# An antibody Fv against the ribonuclease P protein Rpp29

The target is Rpp29 of Vulcanisaeta ribonuclease P, possibly a single domain of it: MSKPLLFKFIETVNCRNKSLNGVSGIVIDETAKTVKVLTLTGSIKVIIKEDCWFYVNINNCTYLVNGRKLILKGGKGKFLNS

The starting binder is an Fv, made of heavy-chain (HC) and light-chain (LC) variable domains: VH: QVQLQESGPGLVKPSETLSLTCTVSGFISDYDIWHWVRQAPGKGLEWLGVIYINGYALYNTPFTSRLTISVDTSKNQFSLKLSSVTAADTAVYYCARIEDETLLHWGQGTLVTVSS VL: EIVLTQSPDFQSVTPKEKVTITCRASQSVSNYLHWYQQKPDQSPKLLIKHASTLESGIPSRFSGSGSGTDFTLTINSLEAEDAATYYCQQNRIFPTTFGQGTKLEIK

Co-folded model of the target and the binder:
Amino acid sequence: MSKPLLFKFIETVNCRNKSLNGVSGIVIDETAKTVKVLTLTGSIKVIIKEDCWFYVNINNCTYLVNGRKLILKGGKGKFLNS
Amino acid sequence: QVQLQESGPGLVKPSETLSLTCTVSGFISDYDIWHWVRQAPGKGLEWLGVIYINGYALYNTPFTSRLTISVDTSKNQFSLKLSSVTAADTAVYYCARIEDETLLHWGQGTLVTVSS
Amino acid sequence: EIVLTQSPDFQSVTPKEKVTITCRASQSVSNYLHWYQQKPDQSPKLLIKHASTLESGIPSRFSGSGSGTDFTLTINSLEAEDAATYYCQQNRIFPTTFGQGTKLEIK
């Protein structure tokens, strides 16, 4: 069902690892905790969702989302901060 | 092996829309990323925009209101439309493809002149 | 937007001499700085990628160096066919940008 970032354009910001800031491109694969990004330079990067905030472009609107909120839940009682 | 060829009218009237096509010969991957770059006579290179195979495009800031880049995978083509042209849009237009994080593959370029 | 400033704008050089062209970025682009050669009436041709990596098929007299904001393209022994305009390009920070170009002519 839900892979909220799949095929969306994103840009990373405020990452725990500063070298991962500014990674931008199209998400080509998404797991519960990661996204695989085809960057504008044609490289593929794997980003751990909880390590970064993301600008997400949807229909010409850009949203800023905490990556921890993007962790997919497989069942009841997910223990993400609430 | 990939070859790129730009095509379109060489002369466009002011205020009209410039329309170009880049035809790709060879294999196209789902991960291909294609660029348009132009060069006014005697001037430097100016980056216009980029498109992914799924149709998502990004444009250089001065062109966001006038430029549309699109792709037709059934024809192995990607296209550029630039509206409301002026003499300042006279340039050689290049299409190019990323390889190894650089613009390695370029078309031959096509001159478009904007004149009455 | 990252401004790339090349120096010099123009240089007339004697064959066999060493030529140095610089590119300065307005902000760090790490090693995401690439060099292109463009001869009259031709499309640009990639020479150096990632600041210092020579593209396949490019003569070894070409070399690149630098990181961050200051970059150099060197032609160790200039040949007549090296008369061209040279551009640096950064693709670290959107939008990708080019330097204004350096035209080399043969004396």
């Amino acid at each position: 069902m839900s892979k909220p970032l799949l095929f969306k354009f994103i840009e990373t910001v405020n990452c725990r690892n500063k070298s991962l800031n500014g990674v931008s491109g199209i998400v080509i694969d998404e797991t519960a905790k990661t996204v695989k990004v085809l960057t504008l330079t044609g490289s593929i990067k794997v980003i751990i969702k909880e390590d970064c905030w993301f600008y997400v472009n949807i229909n010409n609107c850009t949203y800023l989302v905490n990556g921890r909120k993007l962790i997919l839940k497989g069942g009841k009682g997910k223990f993400l901060n609430s | 092996q990939v070859q790129l060829q730009e095509s379109g009218p060489g002369l466009v009237k002011p205020s009209e829309t410039l329309s170009l096509t880049c035809t790709v010969s060879g294999f196209i991957s789902d991960y291909d990323i294609w660029h348009w770059v132009r060069q006014a006579p005697g001037k430097g290179l100016e980056w216009l925009g980029v498109i992914y195979i799924n149709g998502y495009a990004l444009y250089n800031t001065p062109f966001t209101s006038r430029l549309t880049i699109s792709v037709d995978t059934s024809k192995n083509q990607f296209s550029l439309k630039l509206s409301s042209v002026t003499a300042a849009d006279t340039a050689v237009y290049y299409c190019a493809r990323i390889e190894d994080e650089t613009l390695l593959h370029w078309g031959q370029g096509t001159l478009v002149t904007v004149s009455s | 937007e990252i401004v790339l400033t090349q120096s010099p704008d123009f240089q007339s050089v004697t064959p066999k001499e060493k030529v140095t062209i610089t590119c300065r970025a307005s902000q760090s682009v790490s090693n995401y700085l690439h060099w292109y050669q463009q001869k009259p009436d031709q499309s640009p041709k990639l020479l150096i990628k990632h600041a210092s990596t020579l593209e396949s098929g490019i003569p070894s007299r070409f070399s690149g160096s630098g990181s961050g904001t200051d970059f150099t393209l060197t032609i160790n022994s200039l040949e007549a066919e090296d008369a061209a305009t040279y551009y640096c390009q950064q693709n670290r920070i959107f939008p990708t940008t080019f330097g204004q170009g350096t035209k080399l002519e043969i004396k």

The site is a largely hydrophobic surface. Strands of the target supply Phe7, Phe9, Ile26, Ile28, Leu38 and Ile44, and a short loop presents Leu40 and the more polar Thr41. Binder residues carry the prefix HC or LC, and residues without one belong to the target. Numbering is sequential along each chain, not by an antibody scheme.

At the start, HC Tyr52 lies against Ile26, Leu38 and Leu40 and hydrogen-bonds to the backbone from Leu38 to Leu40. HC Tyr31, HC Ile33, HC Tyr56, HC Leu58 and LC Phe94 add nonpolar contacts. HC Glu101 hydrogen-bonds to Thr41 and Ser43, and LC Asn91 rests against Thr41.

All structures and binding effects here come from a predictive model, so they are plausible estimates rather than measurements. Each trial mutates the best design so far, the incumbent, and is compared with it.

## The heavy chain over Ile26, Leu38 and Leu40

Trial 1 combines HC Y52L with HC L58Y and is predicted to weaken binding greatly. The variant cannot be placed reliably on the target, so its contacts are unknown. Leucine at HC 52 lacks both the ring and the hydrogen-bonding hydroxyl of tyrosine, while tyrosine at HC 58 adds bulk where leucine meets Phe9 and Leu40. Either change could be responsible, and the starting design remains the incumbent.

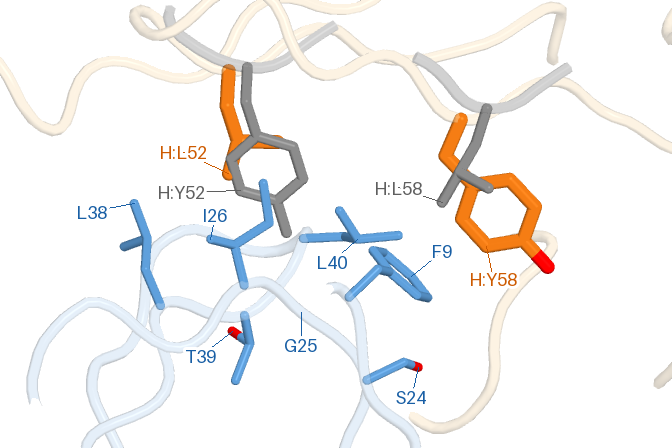
HC Y52L and HC L58Y near Phe9, Ile26, Leu38, Thr39 and Leu40, with old side chains in gray, new ones in orange and target residues in blue. Only one of the repeated predictions is pictured each time, with dashes for its possible hydrogen bonds; some don't hold up in repeat predictions, and the text doesn't count them.

In trial 2, HC D30I, predicted affinity is higher. The aspartate has no stable contact with the target, and the isoleucine only grazes Leu38, which neighboring HC Tyr31 now releases. These contacts hardly explain the gain, though removing a charge beside a hydrophobic surface may make that surface easier to bury. HC Ile30 is carried forward.

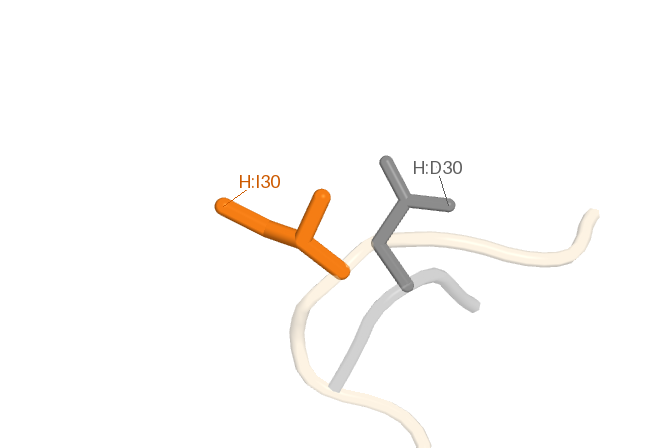
HC D30I, with no target residue near enough to be drawn.

Trial 3 makes HC Y56M, and the variant is predicted to bind far worse. Methionine meets Phe9 and Ile26 just as tyrosine does, so the identity of the partners does not account for the loss. A rigid, flat ring may cover them more effectively than a flexible thioether chain. HC Tyr56 stays.

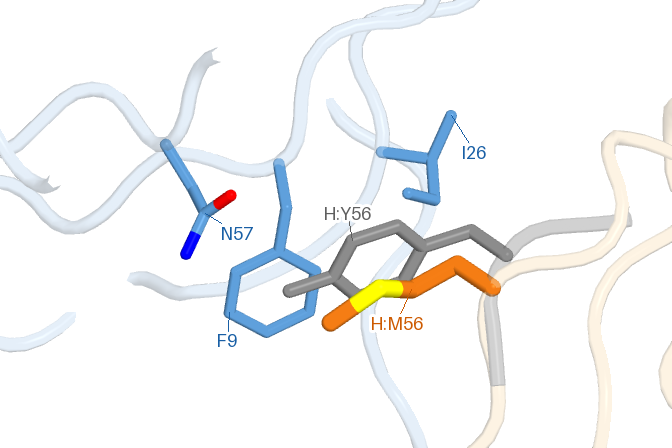
HC Y56M beside Phe9, Ile26 and Asn57.

Trial 4 pairs HC I30V with LC F94V, and the predicted effect is negative. HC Val30 brushes Ile28 as well as Leu38, and LC Val94 keeps the phenylalanine's contact with Leu40. Elsewhere, HC Tyr52 loses a contact with Phe9 that it makes in the incumbent. Both mutations shrink a nonpolar side chain and may loosen the fit, but their shares cannot be separated. Neither is kept.

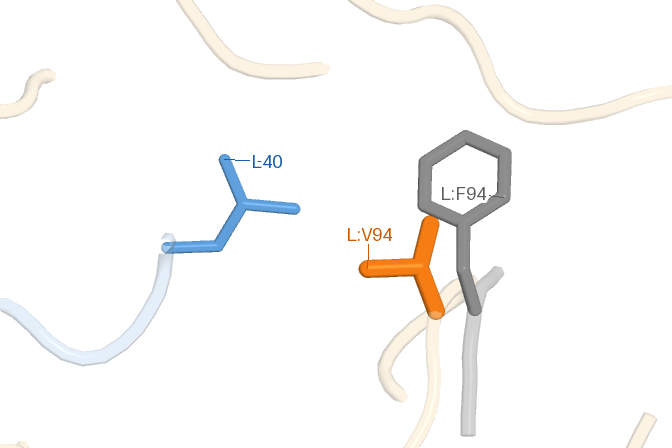
LC F94V next to Leu40.

Trial 5, HC Y52F with HC N54V, is predicted to strengthen binding. In the incumbent, HC Tyr52 hydrogen-bonds to the backbone of Leu38 and Leu40, and HC Asn54 to that of Phe7. These bonds disappear. HC Phe52 retains the ring's contacts with Phe9, Ile26, Leu38 and Leu40 and adds Thr39, while HC Val54 settles against Phe7 and Ile26. Around them, HC Ile30 engages Ile28 and HC Ile98 engages Thr41, although HC Ile33 leaves Leu40.

An interfacial hydrogen bond must repay the cost of stripping water from its partners, so nonpolar burial plausibly offers more on this surface. The gain belongs to the pair, and both mutations enter the incumbent.

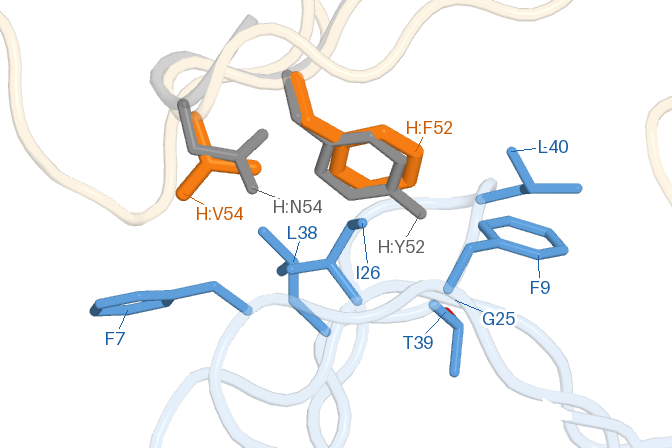
HC Y52F and HC N54V among Phe7, Phe9, Ile26, Leu38, Thr39 and Leu40.

## The Leu40–Thr41 loop and the periphery

Trial 6, LC Y32Q, leaves predicted affinity about the same. Tyrosine and glutamine each make only glancing contact with Thr41. HC Glu101 loses its hydrogen bond to that threonine without evident cost, which suggests that the bond contributes little. The incumbent stands.

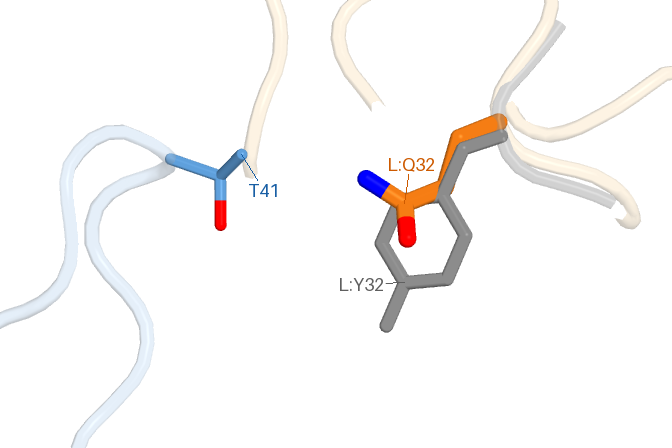
LC Y32Q beside Thr41.

For HC W34Y with HC I98T, in trial 7, the predicted effect is neutral. Neither aromatic residue at HC 34 makes lasting contact with the target. At HC 98, the isoleucine's packing against Thr41 gives way to a light touch on Thr41 and Gly42, so close nonpolar contact there appears dispensable. The pair is not adopted.

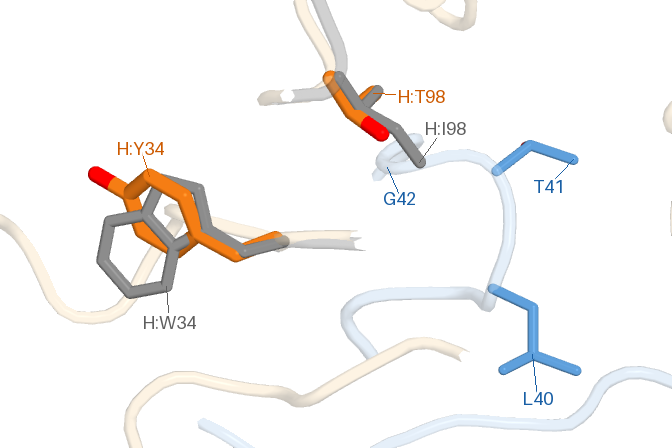
HC I98T and HC W34Y, shown with Leu40, Thr41 and Gly42.

Trial 8 introduces LC S52T and is predicted to bind about as well as the incumbent, which is retained. Neither side chain engages the target, and an extra methyl group outside the interface would be expected to matter little.

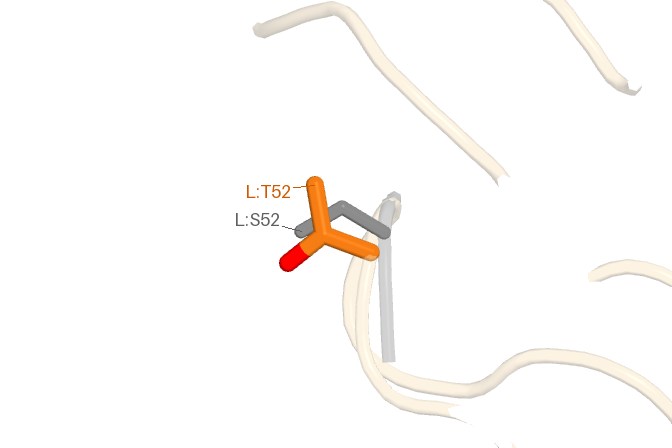
LC S52T, with no target residue within drawing distance.

Trial 9 joins HC D32K to HC I98T, with no appreciable change in predicted binding. The lysine skims Leu38 where the aspartate has no steady partner, and HC Thr98 again brushes Thr41 and Gly42. HC Ile33 gains contact with Leu40, Thr41 and Gly42, while HC Phe52 loses Phe9. These shifts may offset one another, and the charge reversal has no visible net effect. Neither mutation is carried forward.

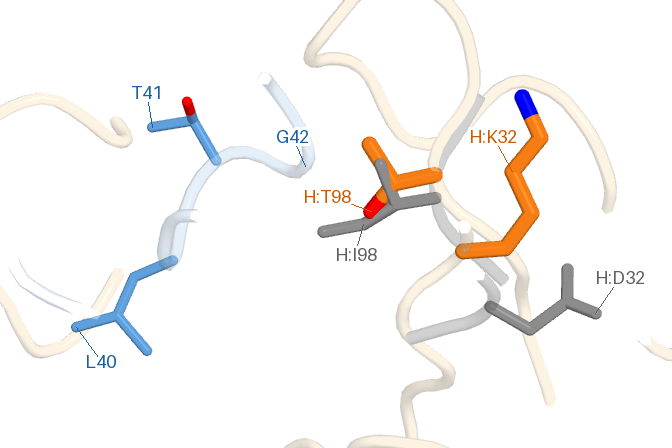
HC I98T and HC D32K, shown with Leu40, Thr41 and Gly42.

With HC L58V, trial 10, predicted affinity is essentially unchanged. Leucine spans Phe9 and Leu40, whereas the shorter valine reaches only Phe9. The loss may be cheap because HC Phe52 also covers Leu40. The incumbent keeps its leucine.

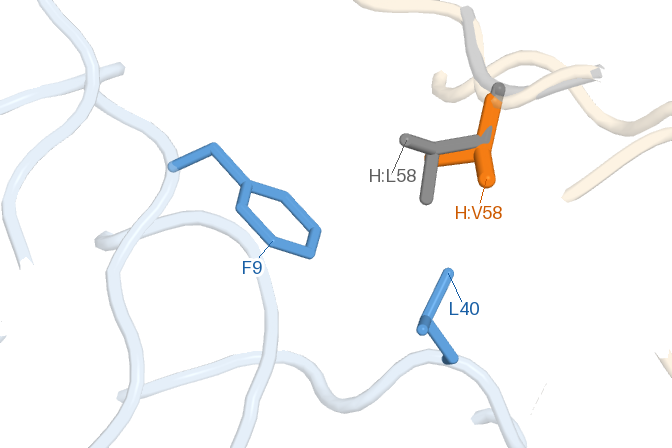
HC L58V beside Phe9 and Leu40.

## The strand surface around Phe7 and Ile28

Trial 11, HC I30Y, is predicted to weaken binding. The isoleucine rests on Ile28, but the tyrosine gives up that contact and merely grazes Leu38. A branched aliphatic chain seems to fit this edge better than a long ring with a polar tip, and HC Ile30 remains.

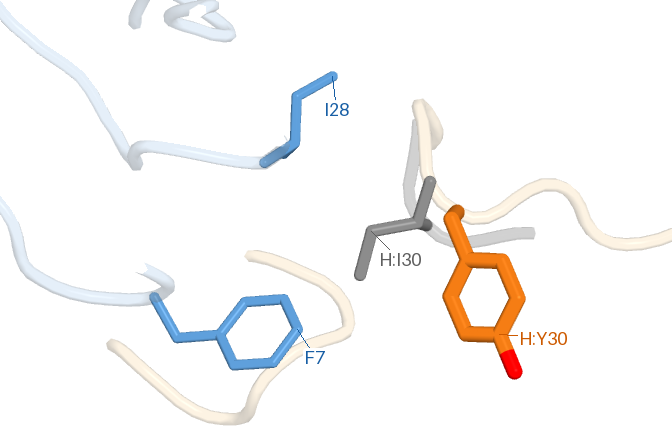
HC I30Y near Phe7 and Ile28.

In trial 12, HC I30E with HC V54N, predicted affinity is much lower. The glutamate loses Ile28 and scarcely reaches Leu38. The asparagine keeps only faint contact with Phe7 and Ile26, where valine sits snugly. HC Tyr31 regains Leu38, evidently without making up the difference. Both mutations put polar groups beside hydrophobic side chains, a likely cause of the loss, although neither is isolated. The pair is discarded.

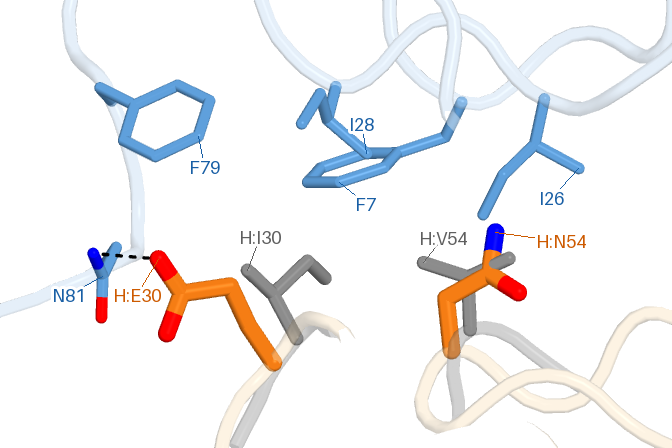
HC I30E and HC V54N with Phe7, Ile26, Ile28, Phe79 and Asn81.

Trial 13 makes HC Y31W and HC Y56W, and the predicted effect is strongly negative. HC Trp31 holds Ile28 but loses the tyrosine's contact with Ile44. HC Trp56 holds Phe9 and Ile26 but loses Asn57, and HC Ile30 also parts from Ile28. The larger rings thus reach less of the site, suggesting that shape matters beyond aromatic character at one or both positions. Both tyrosines are retained.

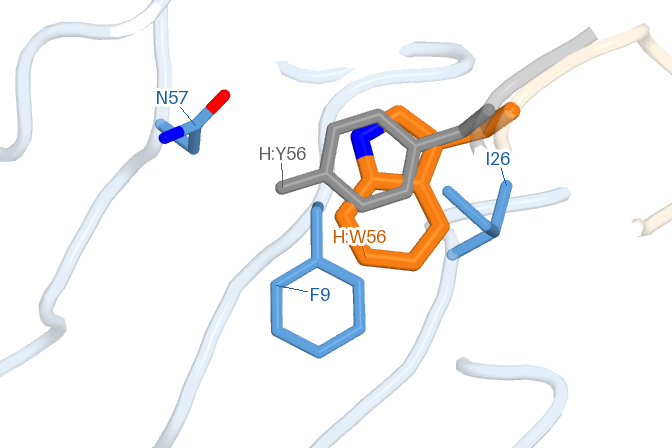
HC Y56W beside Phe9, Ile26 and Asn57.

## The hydrophobic face from Leu40 to Ile26

The variant in trial 14, LC F94L, is predicted to bind worse. Leucine sits firmly against Leu40, which the incumbent's phenylalanine only brushes, but LC Asn91 loses its contact with Thr41. The ring may help to position its own loop, an idea compatible with the valine result in trial 4. Closer local contact need not improve the whole interface, and LC Phe94 stays.

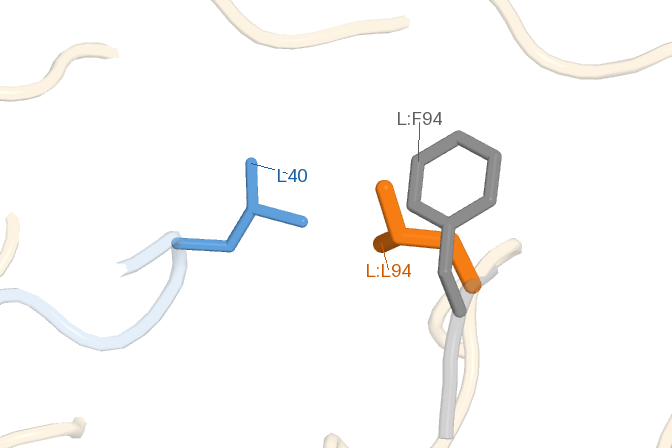
LC F94L next to Leu40.

HC V54L, in trial 15, lowers predicted affinity. Valine bridges Phe7 and Ile26, whereas leucine meets only Phe7, and HC Ile30 comes away from Ile28. Since both residues are hydrophobic, the difference probably lies in geometry: valine is shorter and branches closer to the backbone. The incumbent is unchanged.

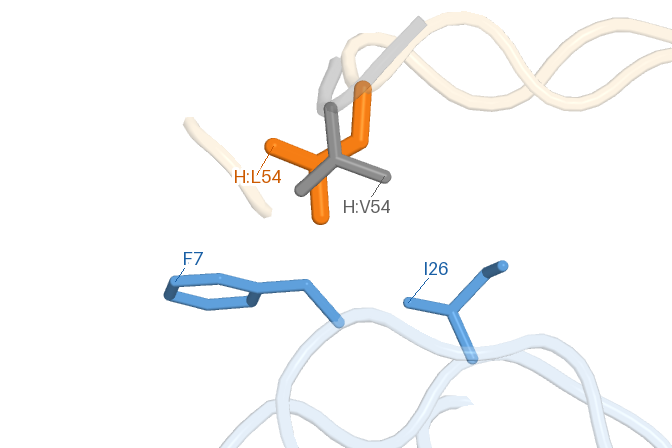
HC V54L beside Phe7 and Ile26.

Trial 16, HC F52D, is predicted to weaken binding severely. The phenylalanine lies among Phe9, Ile26, Leu38, Thr39 and Leu40, and with aspartate no dependable binding arrangement emerges. A short carboxylate would leave that space unfilled and bury a charge among mostly nonpolar groups. Together with trial 1, this suggests that the site depends on a ring here, and HC Phe52 is kept.

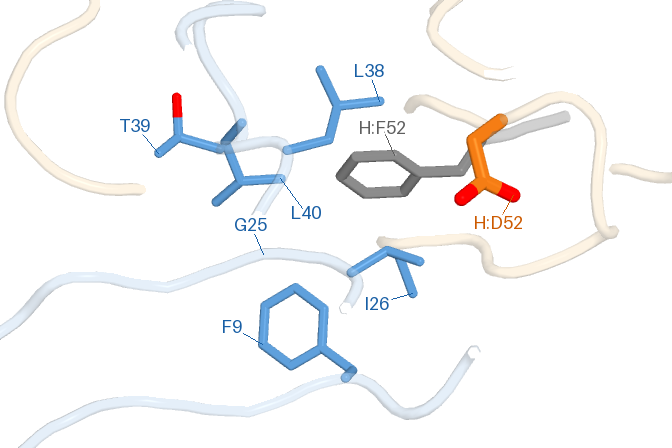
HC F52D laid onto the earlier design's pose, among Phe9, Ile26, Leu38, Thr39 and Leu40.

Trial 17 combines HC Y31W with HC I33W and is predicted to bind far worse. Where HC Ile33 meets only Leu38, the tryptophan also reaches Ile26, Thr39 and Leu40 and hydrogen-bonds to the Thr39 backbone. HC Glu101 gains a bond to Ser43. However, HC Phe52 trades Phe9 and Thr39 for Ile28, HC Ile30 loses Ile28, and HC Trp31 again misses Ile44. The indole at HC 33 may crowd the central ring, but HC Y31W also appears in trial 13 and could contribute to both losses. Neither mutation is adopted.

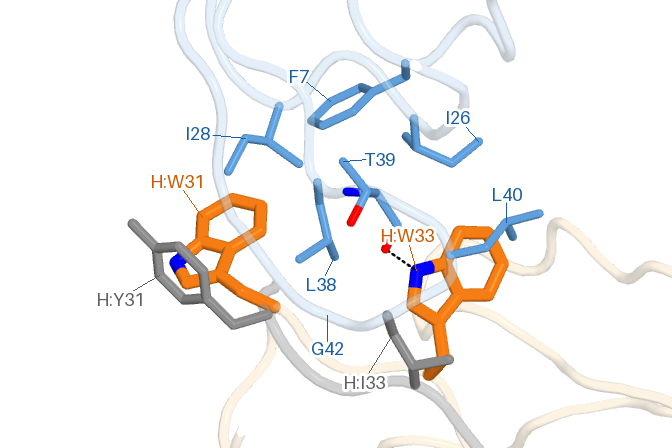
HC I33W and HC Y31W with Phe7, Ile26, Ile28, Leu38, Thr39 and Leu40.

## The interface as a whole

The best design overall comes from trial 5 and carries HC D30I, HC Y52F and HC N54V. It is predicted to bind far better than the start, and its interface is modeled with confidence.

Its sequence is: VH: QVQLQESGPGLVKPSETLSLTCTVSGFISIYDIWHWVRQAPGKGLEWLGVIFIVGYALYNTPFTSRLTISVDTSKNQFSLKLSSVTAADTAVYYCARIEDETLLHWGQGTLVTVSS VL: EIVLTQSPDFQSVTPKEKVTITCRASQSVSNYLHWYQQKPDQSPKLLIKHASTLESGIPSRFSGSGSGTDFTLTINSLEAEDAATYYCQQNRIFPTTFGQGTKLEIK

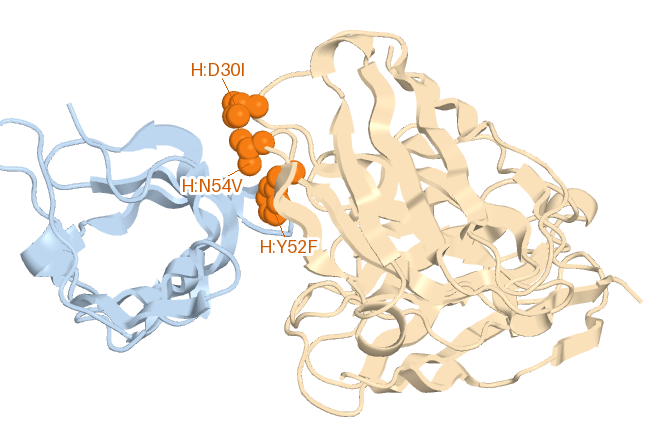
The final complex, with the target in pale blue, the binder in pale orange and the side chains that differ from the start as orange spheres.

The predictions favor a closely fitted, largely nonpolar heavy-chain surface over the target's strands. At its center is an aromatic ring at HC 52, covering Phe9, Ile26 and Leu38 through Leu40. The best combination tried pairs phenylalanine there with a compact valine at HC 54, against Phe7 and Ile26. Isoleucine at HC 30 suits Ile28, tyrosine at HC 56 suits Phe9 and Ile26, and phenylalanine is preferred at LC 94. HC Tyr31 and HC Ile33 complete the surface, though they are tested only in paired mutations.

The rim near Thr41 is more permissive: the changes tried at LC 32 and HC 98 make little predicted difference, as does shortening HC 58 to valine. The predictions disfavor losing the ring at HC 52 or HC 56, placing charged or strongly polar groups against the hydrophobic patch, and enlarging side chains that already fit it.